# Designing a minibinder against GrpE

The target was protein GrpE from the Parcubacteria group.

Target sequence: MDQDKTEEPQKRIEELEKERDEFLAGWQRARADFLNYKKEEASRMKGWMEYAEQEFLYRLLPILDNLERAEREVKEEKDSKLAQGFLHIGKQLRDILKSHGVTEIETEGKKFDPALHEAVGSAKGNMPIGYVADVKEKGYMYRNTLLRPAKVMVITETTT

Starting binder: SPKEEKKKKNKEKLKKYIKIFKILLKVLEELKELTGDDLDELIEEMKELLKEAEEAEKNPENLNSEIMEKLEDKAEDVLKKLEEKMKERKKKSQ

Backbone model:
């Protein structure tokens, strides 16, 4: 038996109101889900951008190491055009690092600190045993996070 | 012999330049890979310069101060162009 499609107008109104309320609830749920998705997406994007920035800065360090090596190679030719060129480029890379919160780890006159330094050998020197003698590779912090430790020679025998 | 001493100094300087040019080429290649910047012209200029310097090393009897100055000037030009490109990138990223 077919349902009476011409039921009283009041019954049809109640059916339409129920359908409206159900669609409204569905729309409200969908809107809430979308807003939550947007919040989660923004948080994921921020995390990815921070990771990408740190990765970019980390990969920039070997380039700066190479430039500083070139600066040392031309140091003997005081005021040479090549020396000035390398110094200018090196300054720009160091400025980029600084502007992103990267700072060089201090090594001169410092005790060896395994949280900041990597010992790659031992040396004889004038500072007390356990102090940094020489820096083989510069280290850097990204704000308060270790980006790369300084590779250092550590004094294990005094000259005095 | 003054002539022989100057030729020896030029040979030693050329060896240093070849080392420096290899470093600069590596820097340009690493910067291109890292940043995606258009450094192809500079990389090609450095490859040609390095090839020129290595050929000069093979024929040291033809080495003179004019050749050494030409090599230095070309390398400086590459460095200056690189500096300009880096300044342009800094402005756009700010």
């Amino acid at each position: 038996m077919d349902q009476d499609k011409t039921e009283e107008p009041q019954k049809r109104i109640e059916e339409l109101e129920k359908e409206r309320d159900e669609f409204l609830a569905g729309w409200q749920r969908a809107r809430a889900d979308f807003l939550n998705y947007k919040k989660e997406e923004a948080s994921r994007m921020k995390g990815w951008m921070e990771y990408a920035e740190q990765e970019f800065l980390y990969r920039l360090l070997p380039i700066l190491d190479n430039l500083e090596r070139a600066e040392r190679e031309v140091k003997e030719e005081k005021d040479s055009k090549l020396a000035q060129g390398f110094l200018h480029i090196g300054k720009q890379l160091r400025d980029i690092l600084k502007s992103h919160g990267v700072t060089e780890i201090e090594t001169e006159g410092k005790k060896f600190d395994p949280a900041l330094h990597e010992a790659v050998g031992s040396a004889k020197g004038n500072m007390p045993i356990g102090y940094v003698a020489d820096v083989k590779e510069k280290g850097y912090m990204y704000r308060n996070t270790l980006l790369r430790p300084a590779k250092v020679m550590v004094i294990t025998e005094t000259t005095t | 012999s003054p002539k022989e001493e100057k030729k020896k100094k030029n040979k030693e300087k050329l060896k240093k330049y070849i080392k420096i040019f290899k470093i600069l080429l590596k820097v340009l290649e690493e910067l291109k890979e890292l940043t995606g910047d258009d450094l192809d012209e500079l990389i090609e200029e450095m490859k040609e310069l390095l090839k020129e310097a290595e050929e000069a090393e093979k024929n040291p009897e033809n080495l003179n101060s004019e050749i050494m100055e030409k090599l230095e000037d070309k390398a400086e030009d590459v460095l200056k162009k690189l500096e300009e490109k880096m300044k342009e990138r800094k402005k756009k990223s700010q």

None of these binders was made or assayed, so every structure and binding effect is a prediction.

## Along the binder's first helix

Think of I23T as a large downgrade to predicted binding. On the binder's first helix, Ile23 had rested against the target's Asn66, Arg69 and Ala70, while threonine reached only Asn66. The smaller, more polar side chain probably covered too little of this patch.

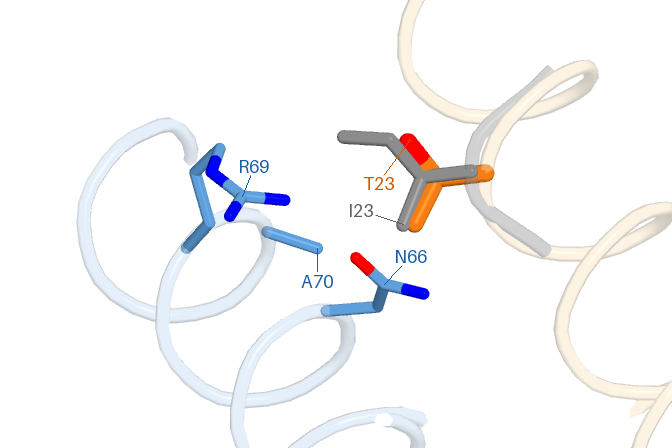
I23T beside target Asn66, Arg69 and Ala70, with the old side chain gray, the new one orange and target residues blue. Throughout, dashed lines are the polar contacts of just the one model drawn; some don't hold up in repeat predictions, and the text doesn't count them.

I20H+L34A left the mutant a weaker predicted binder. Histidine kept Ile20's contacts with the target's Val74 and Phe86 but lost Glu73. Farther along the helix, Leu34 had nestled against the target's Phe56, Arg59, Leu60 and Ile63, and alanine merely grazed the first three. Either loss could have mattered.

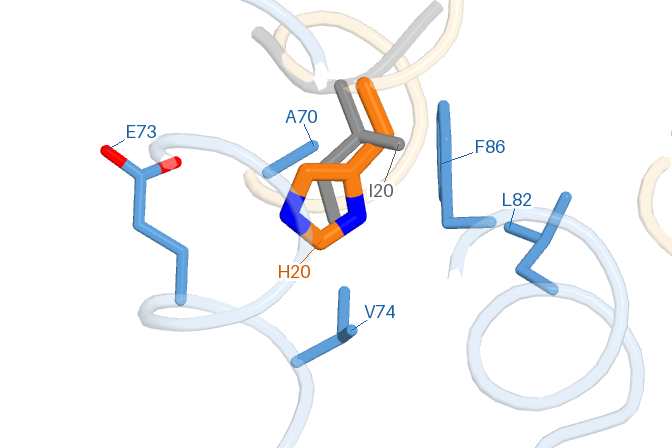
I20H with target Ala70, Glu73, Val74, Leu82 and Phe86.

For I20K, the predicted effect on binding was unfavorable. Lysine kept the target's Val74 and Phe86, reached Leu82 and formed a salt bridge with Glu77, but it too lost Glu73. A new charge pair apparently could not replace isoleucine's fit in this largely hydrophobic site.

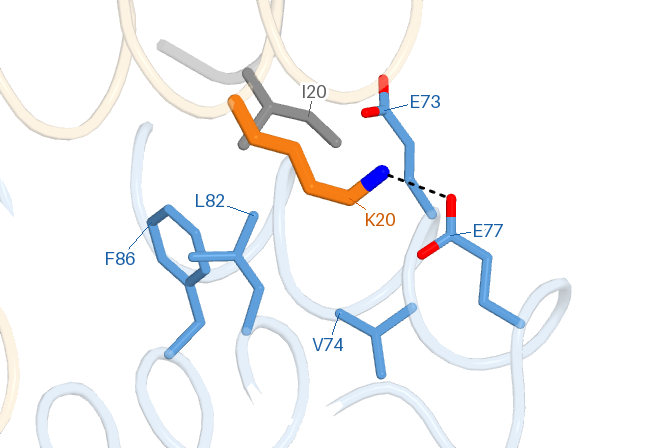
I20K with target Glu73, Val74, Glu77, Leu82 and Phe86.

## The third helix and its neighbors across the interface

When the binder carried E72D, its predicted affinity fell sharply. Glu72, on the third helix, had touched the target's Leu82 despite lying near the like-charged Glu77. Aspartate, one carbon shorter, met the target's Lys81 instead. The charge was unchanged, so reach or aspartate's poorer helix-forming tendency may have been responsible.

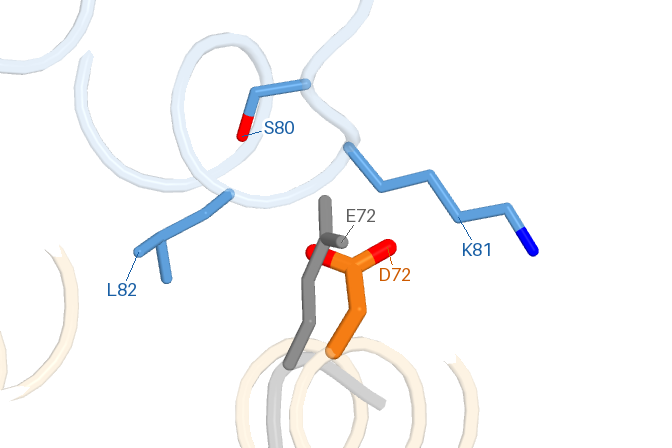
E72D with target Ser80, Lys81 and Leu82.

Think of K87E as roughly neutral for predicted binding. The binder's Lys87 had only brushed the target's Gln92, and glutamate hydrogen-bonded to it. An exposed hydrogen bond often gains little because water competes for both partners. The parent sequence stayed unchanged.

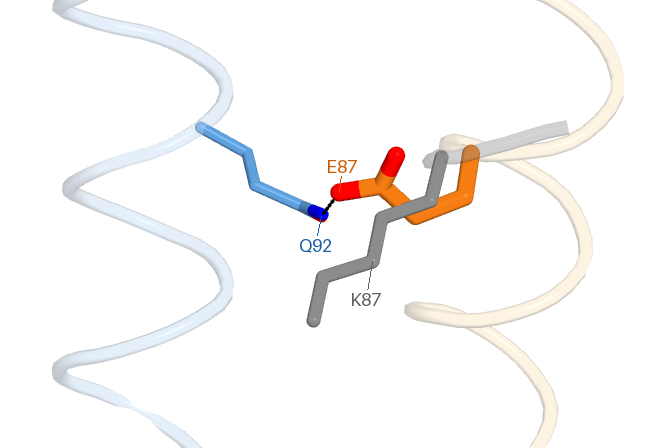
K87E beside target Gln92.

K16Y+L31M made for a much weaker predicted binder. On the first helix, Lys16 had formed a salt bridge with the target's Glu76, and Leu31 had leaned on the target's Ile63. Tyrosine removed the positive charge and methionine altered the hydrophobic shape, but the mutant could not be placed reliably, leaving the cause uncertain.

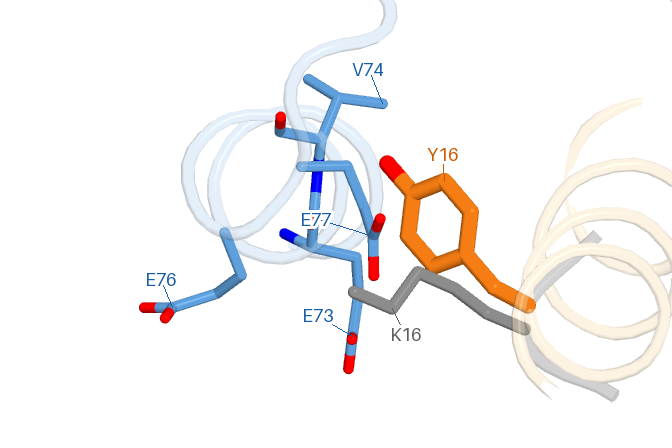
K16Y with target Glu73, Val74, Glu76 and Glu77.

The computed effect of E33P+L79A on binding was unfavorable. The binder's Glu33 had hardly met the target's Arg59, while Leu79 had covered Gly85 and Phe86. The binder shifted, bringing proline against the target's Phe56 and alanine against His88 and Ile89. Proline may have strained the first helix, or alanine may have left a gap under the third.

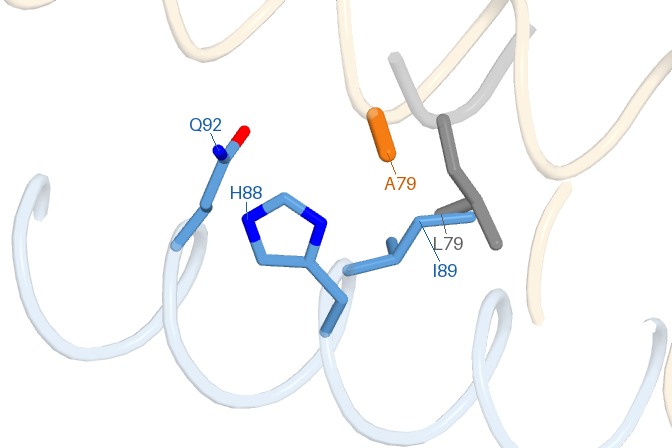
L79A with target His88, Ile89 and Gln92, the old binder laid onto the new pose.

With M86H aboard, predicted affinity dropped steeply. Met86, on the binder's third helix, had lain against the target's Ile89, Gln92 and Leu93. No dependable pose emerged for the mutant, but a rigid, polar ring plausibly suited those hydrophobic neighbors poorly.

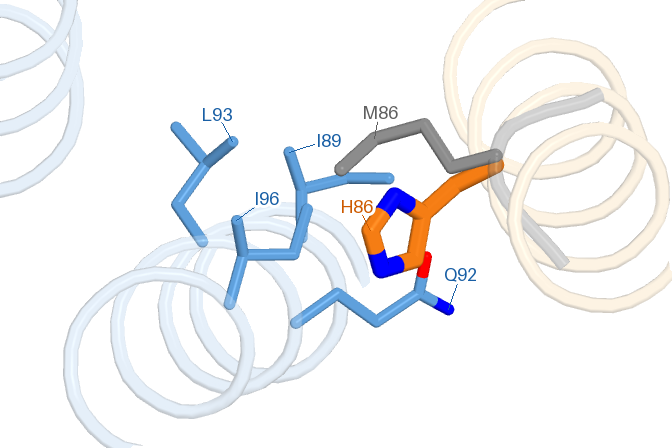
M86H with target Ile89, Gln92, Leu93 and Ile96, the mutant laid onto the earlier design's pose.

Think of A75K+E76D as a major downgrade to modelled binding. On the third helix, Ala75 had skimmed the target's Leu82, and the binder's Glu76 had rested on the target's Lys81. Lysine might have crowded the interface, or aspartate fallen short, but the pose was too uncertain to say.

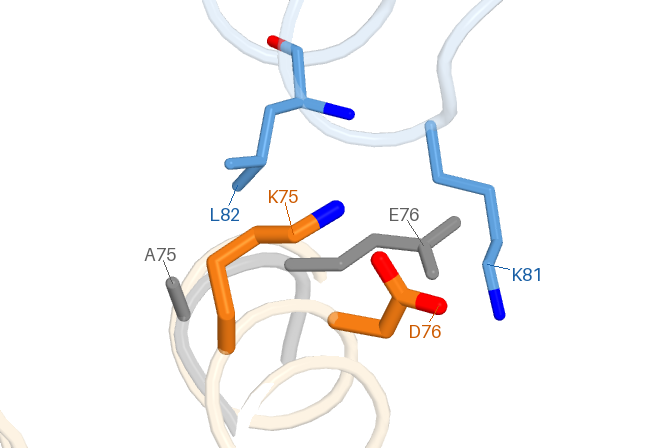
A75K+E76D with target Lys81 and Leu82, the mutant laid onto the earlier design's pose.

Y17W left the mutant about as good a predicted binder as before. At this first-helix position, tryptophan touched the target's Leu82 just as tyrosine had, and the larger ring found no additional partner. The substitution was not kept.

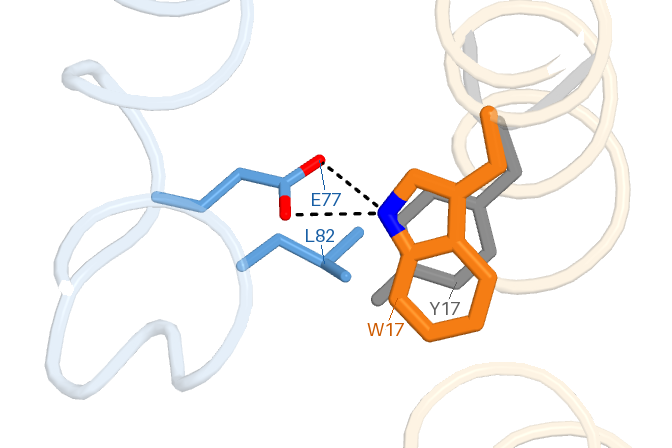
Y17W with target Glu77 and Leu82.

For M86I, the predicted effect on binding was favorable. Isoleucine kept methionine's contacts with the target's Ile89 and Leu93 and gave up Gln92, which the binder's Lys87 and Lys90 now engaged. The binder's Glu72 also gained a hydrogen bond to the backbone of the target's Lys81. A compact, less flexible hydrophobic side chain probably fitted better, and this mutant became the parent sequence.

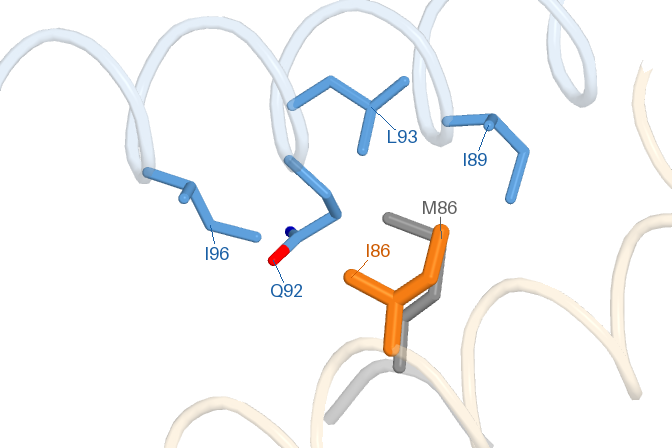
M86I with target Ile89, Gln92, Leu93 and Ile96.

## Around the target's Leu82 and Phe86

When the binder carried F21I+E72D, predicted affinity fell far below that of the new parent sequence. The binder's Phe21 had only grazed the target's Leu82, and isoleucine made no lasting contact. Aspartate lost Glu72's hydrogen bond to the target's Lys81 backbone and most of its contact with Leu82. E72D had been costly alone, making it the likelier cause.

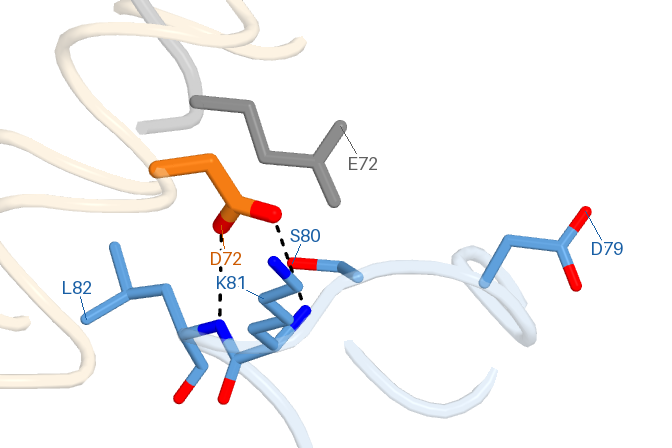
E72D with target Asp79, Ser80, Lys81 and Leu82.

Think of I20M as a downgrade to predicted binding. Methionine retained the target's Val74 and Phe86 and added Leu82, but lost Glu73, as histidine and lysine had. Hydrophobicity alone was evidently insufficient, and isoleucine's branched shape seemed to matter.

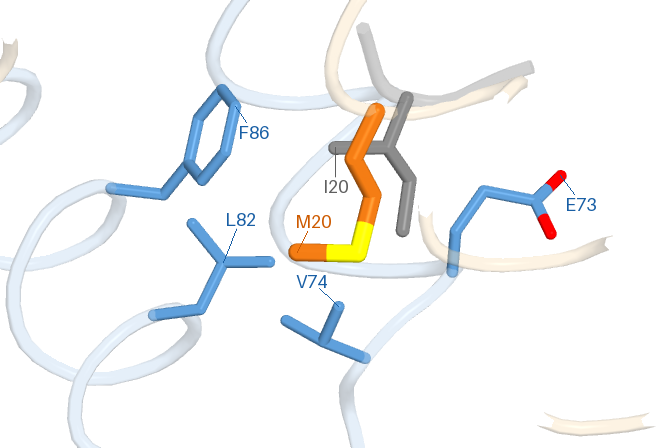
I20M with target Glu73, Val74, Leu82 and Phe86.

L79V yielded a weaker predicted binder. In the parent sequence, Leu79 had spanned the target's Leu82, Gly85 and Phe86, whereas valine touched only Gly85. Glycine has no side chain and leaves a hollow on a helix, which leucine was probably long enough to fill while reaching the residues beside it.

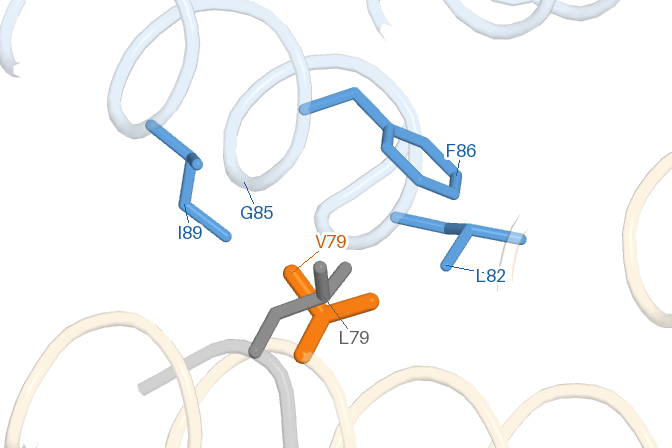
L79V with target Leu82, Gly85, Phe86 and Ile89.

## The polar edges of the interface

The computed effect of K16R+E30L on binding was strongly unfavorable. On the first helix, Lys16 had by now only brushed the target's Glu73, Glu76 and Glu77, and arginine formed a salt bridge with Glu77. The binder's Glu30 had touched the target's Ile63 and hydrogen-bonded to Asn66. Leucine instead met Phe56, Leu60 and Leu93 in a shifted pose, where the binder's Ile23 lost the target's Arg69 and Ala70. Losing a polar anchor may have let the helix slide.

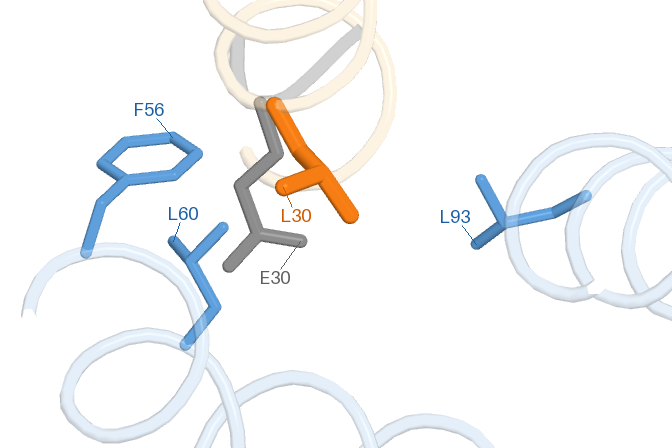
E30L with target Phe56, Leu60 and Leu93, the old binder laid onto the new pose.

With K16H+K90Y, predicted affinity held roughly steady. His16 gained a hydrogen bond to the target's Glu73. On the third helix, Tyr90 kept lysine's contact with the target's Ile96 but lost its hydrogen bond to Gln92. The changes may have offset each other, and neither was kept.

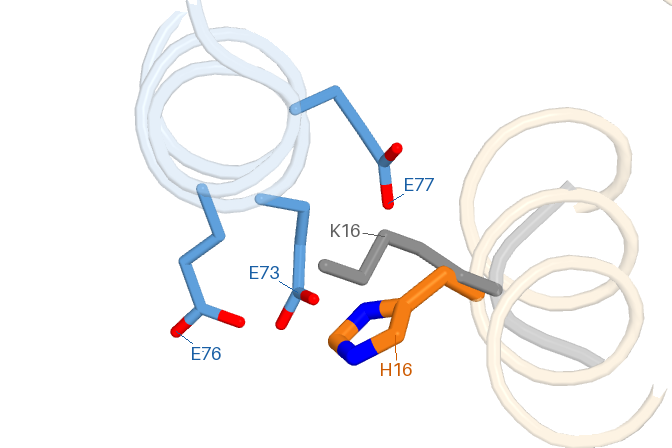
K16H with target Glu73, Glu76 and Glu77.

Think of E72F+D73Q as a step down in predicted binding. Phenylalanine still touched the target's Leu82 but could not make Glu72's hydrogen bond to the Lys81 backbone. The binder's Asp73 had lightly touched that lysine, and glutamine found no steady partner. Removing two negative charges near a target lysine may also have hurt.

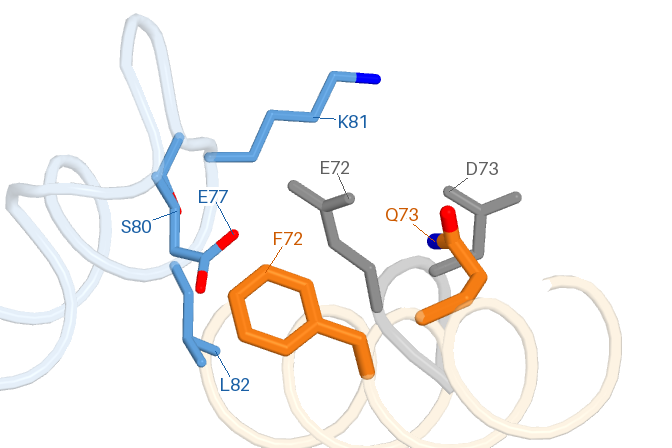
E72F+D73Q with target Glu77, Ser80, Lys81 and Leu82.

K16R+E30Q left the mutant a stronger predicted binder, and both substitutions were kept. Arg16 again formed a salt bridge with the target's Glu77, which the binder's Lys13 now touched too. Gln30 preserved glutamate's contact with the target's Ile63 and its hydrogen bond to Asn66. This mutant differed from K16R+E30L only at position 30, so glutamine was clearly preferred to leucine there. How much each substitution added over the parent sequence remained unresolved.

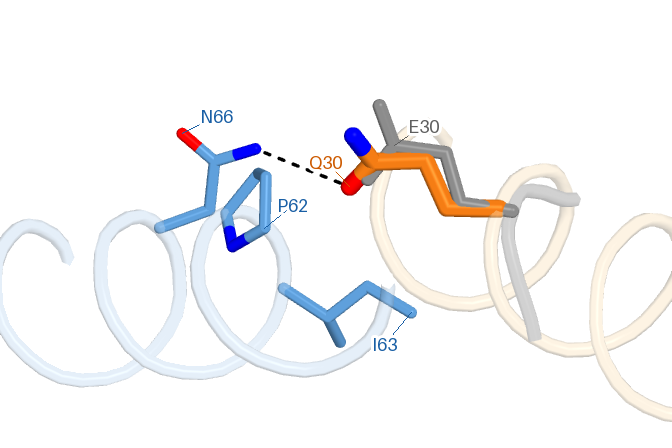
E30Q with target Pro62, Ile63 and Asn66.

## The whole interface

The best design carried K16R+E30Q+M86I. It was predicted to bind far better than the starting binder, with a confidently modelled interface.

Final binder: SPKEEKKKKNKEKLKRYIKIFKILLKVLEQLKELTGDDLDELIEEMKELLKEAEEAEKNPENLNSEIMEKLEDKAEDVLKKLEEKIKERKKKSQ

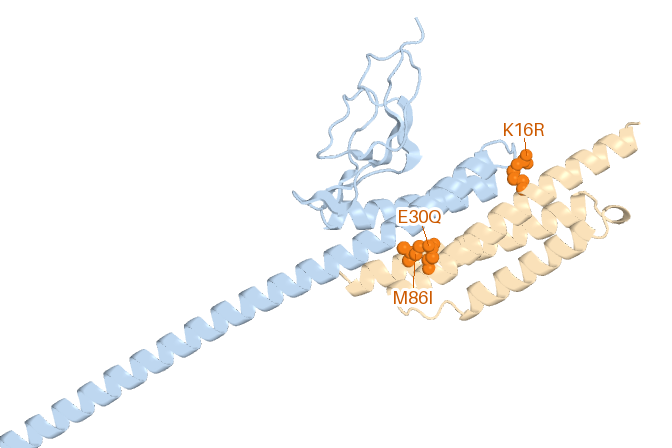
The final complex, with the target pale blue, the binder pale orange and the side chains that differ from the start as orange spheres.

The predictions favored a hydrophobic core of well-fitted aliphatic side chains on two binder helices. On the first, Ile20 met the target's Glu73, Val74 and Phe86, and Ile23 covered Asn66, Arg69 and Ala70. The binder's Leu34 lay against the target's Phe56, Arg59 and Leu60, though it was never changed alone. On the third, Leu79 covered the target's Gly85 and Phe86, and isoleucine was the preferred residue at 86, beside the target's Leu93.

Around that core, the predictions favored polar side chains with enough reach: glutamate at binder position 72 near the target's Leu82 and, as a pair, Arg16 facing the target's Glu77 and Gln30 hydrogen-bonding to its Asn66. Binder positions 17 and 87 tolerated the substitutions tried. The changes to avoid were shortening the side chains at 23, 72 or 79, placing polar or charged groups in the core, trading Ile20 for flexible methionine, and putting leucine in place of the hydrogen-bonding residue at 30.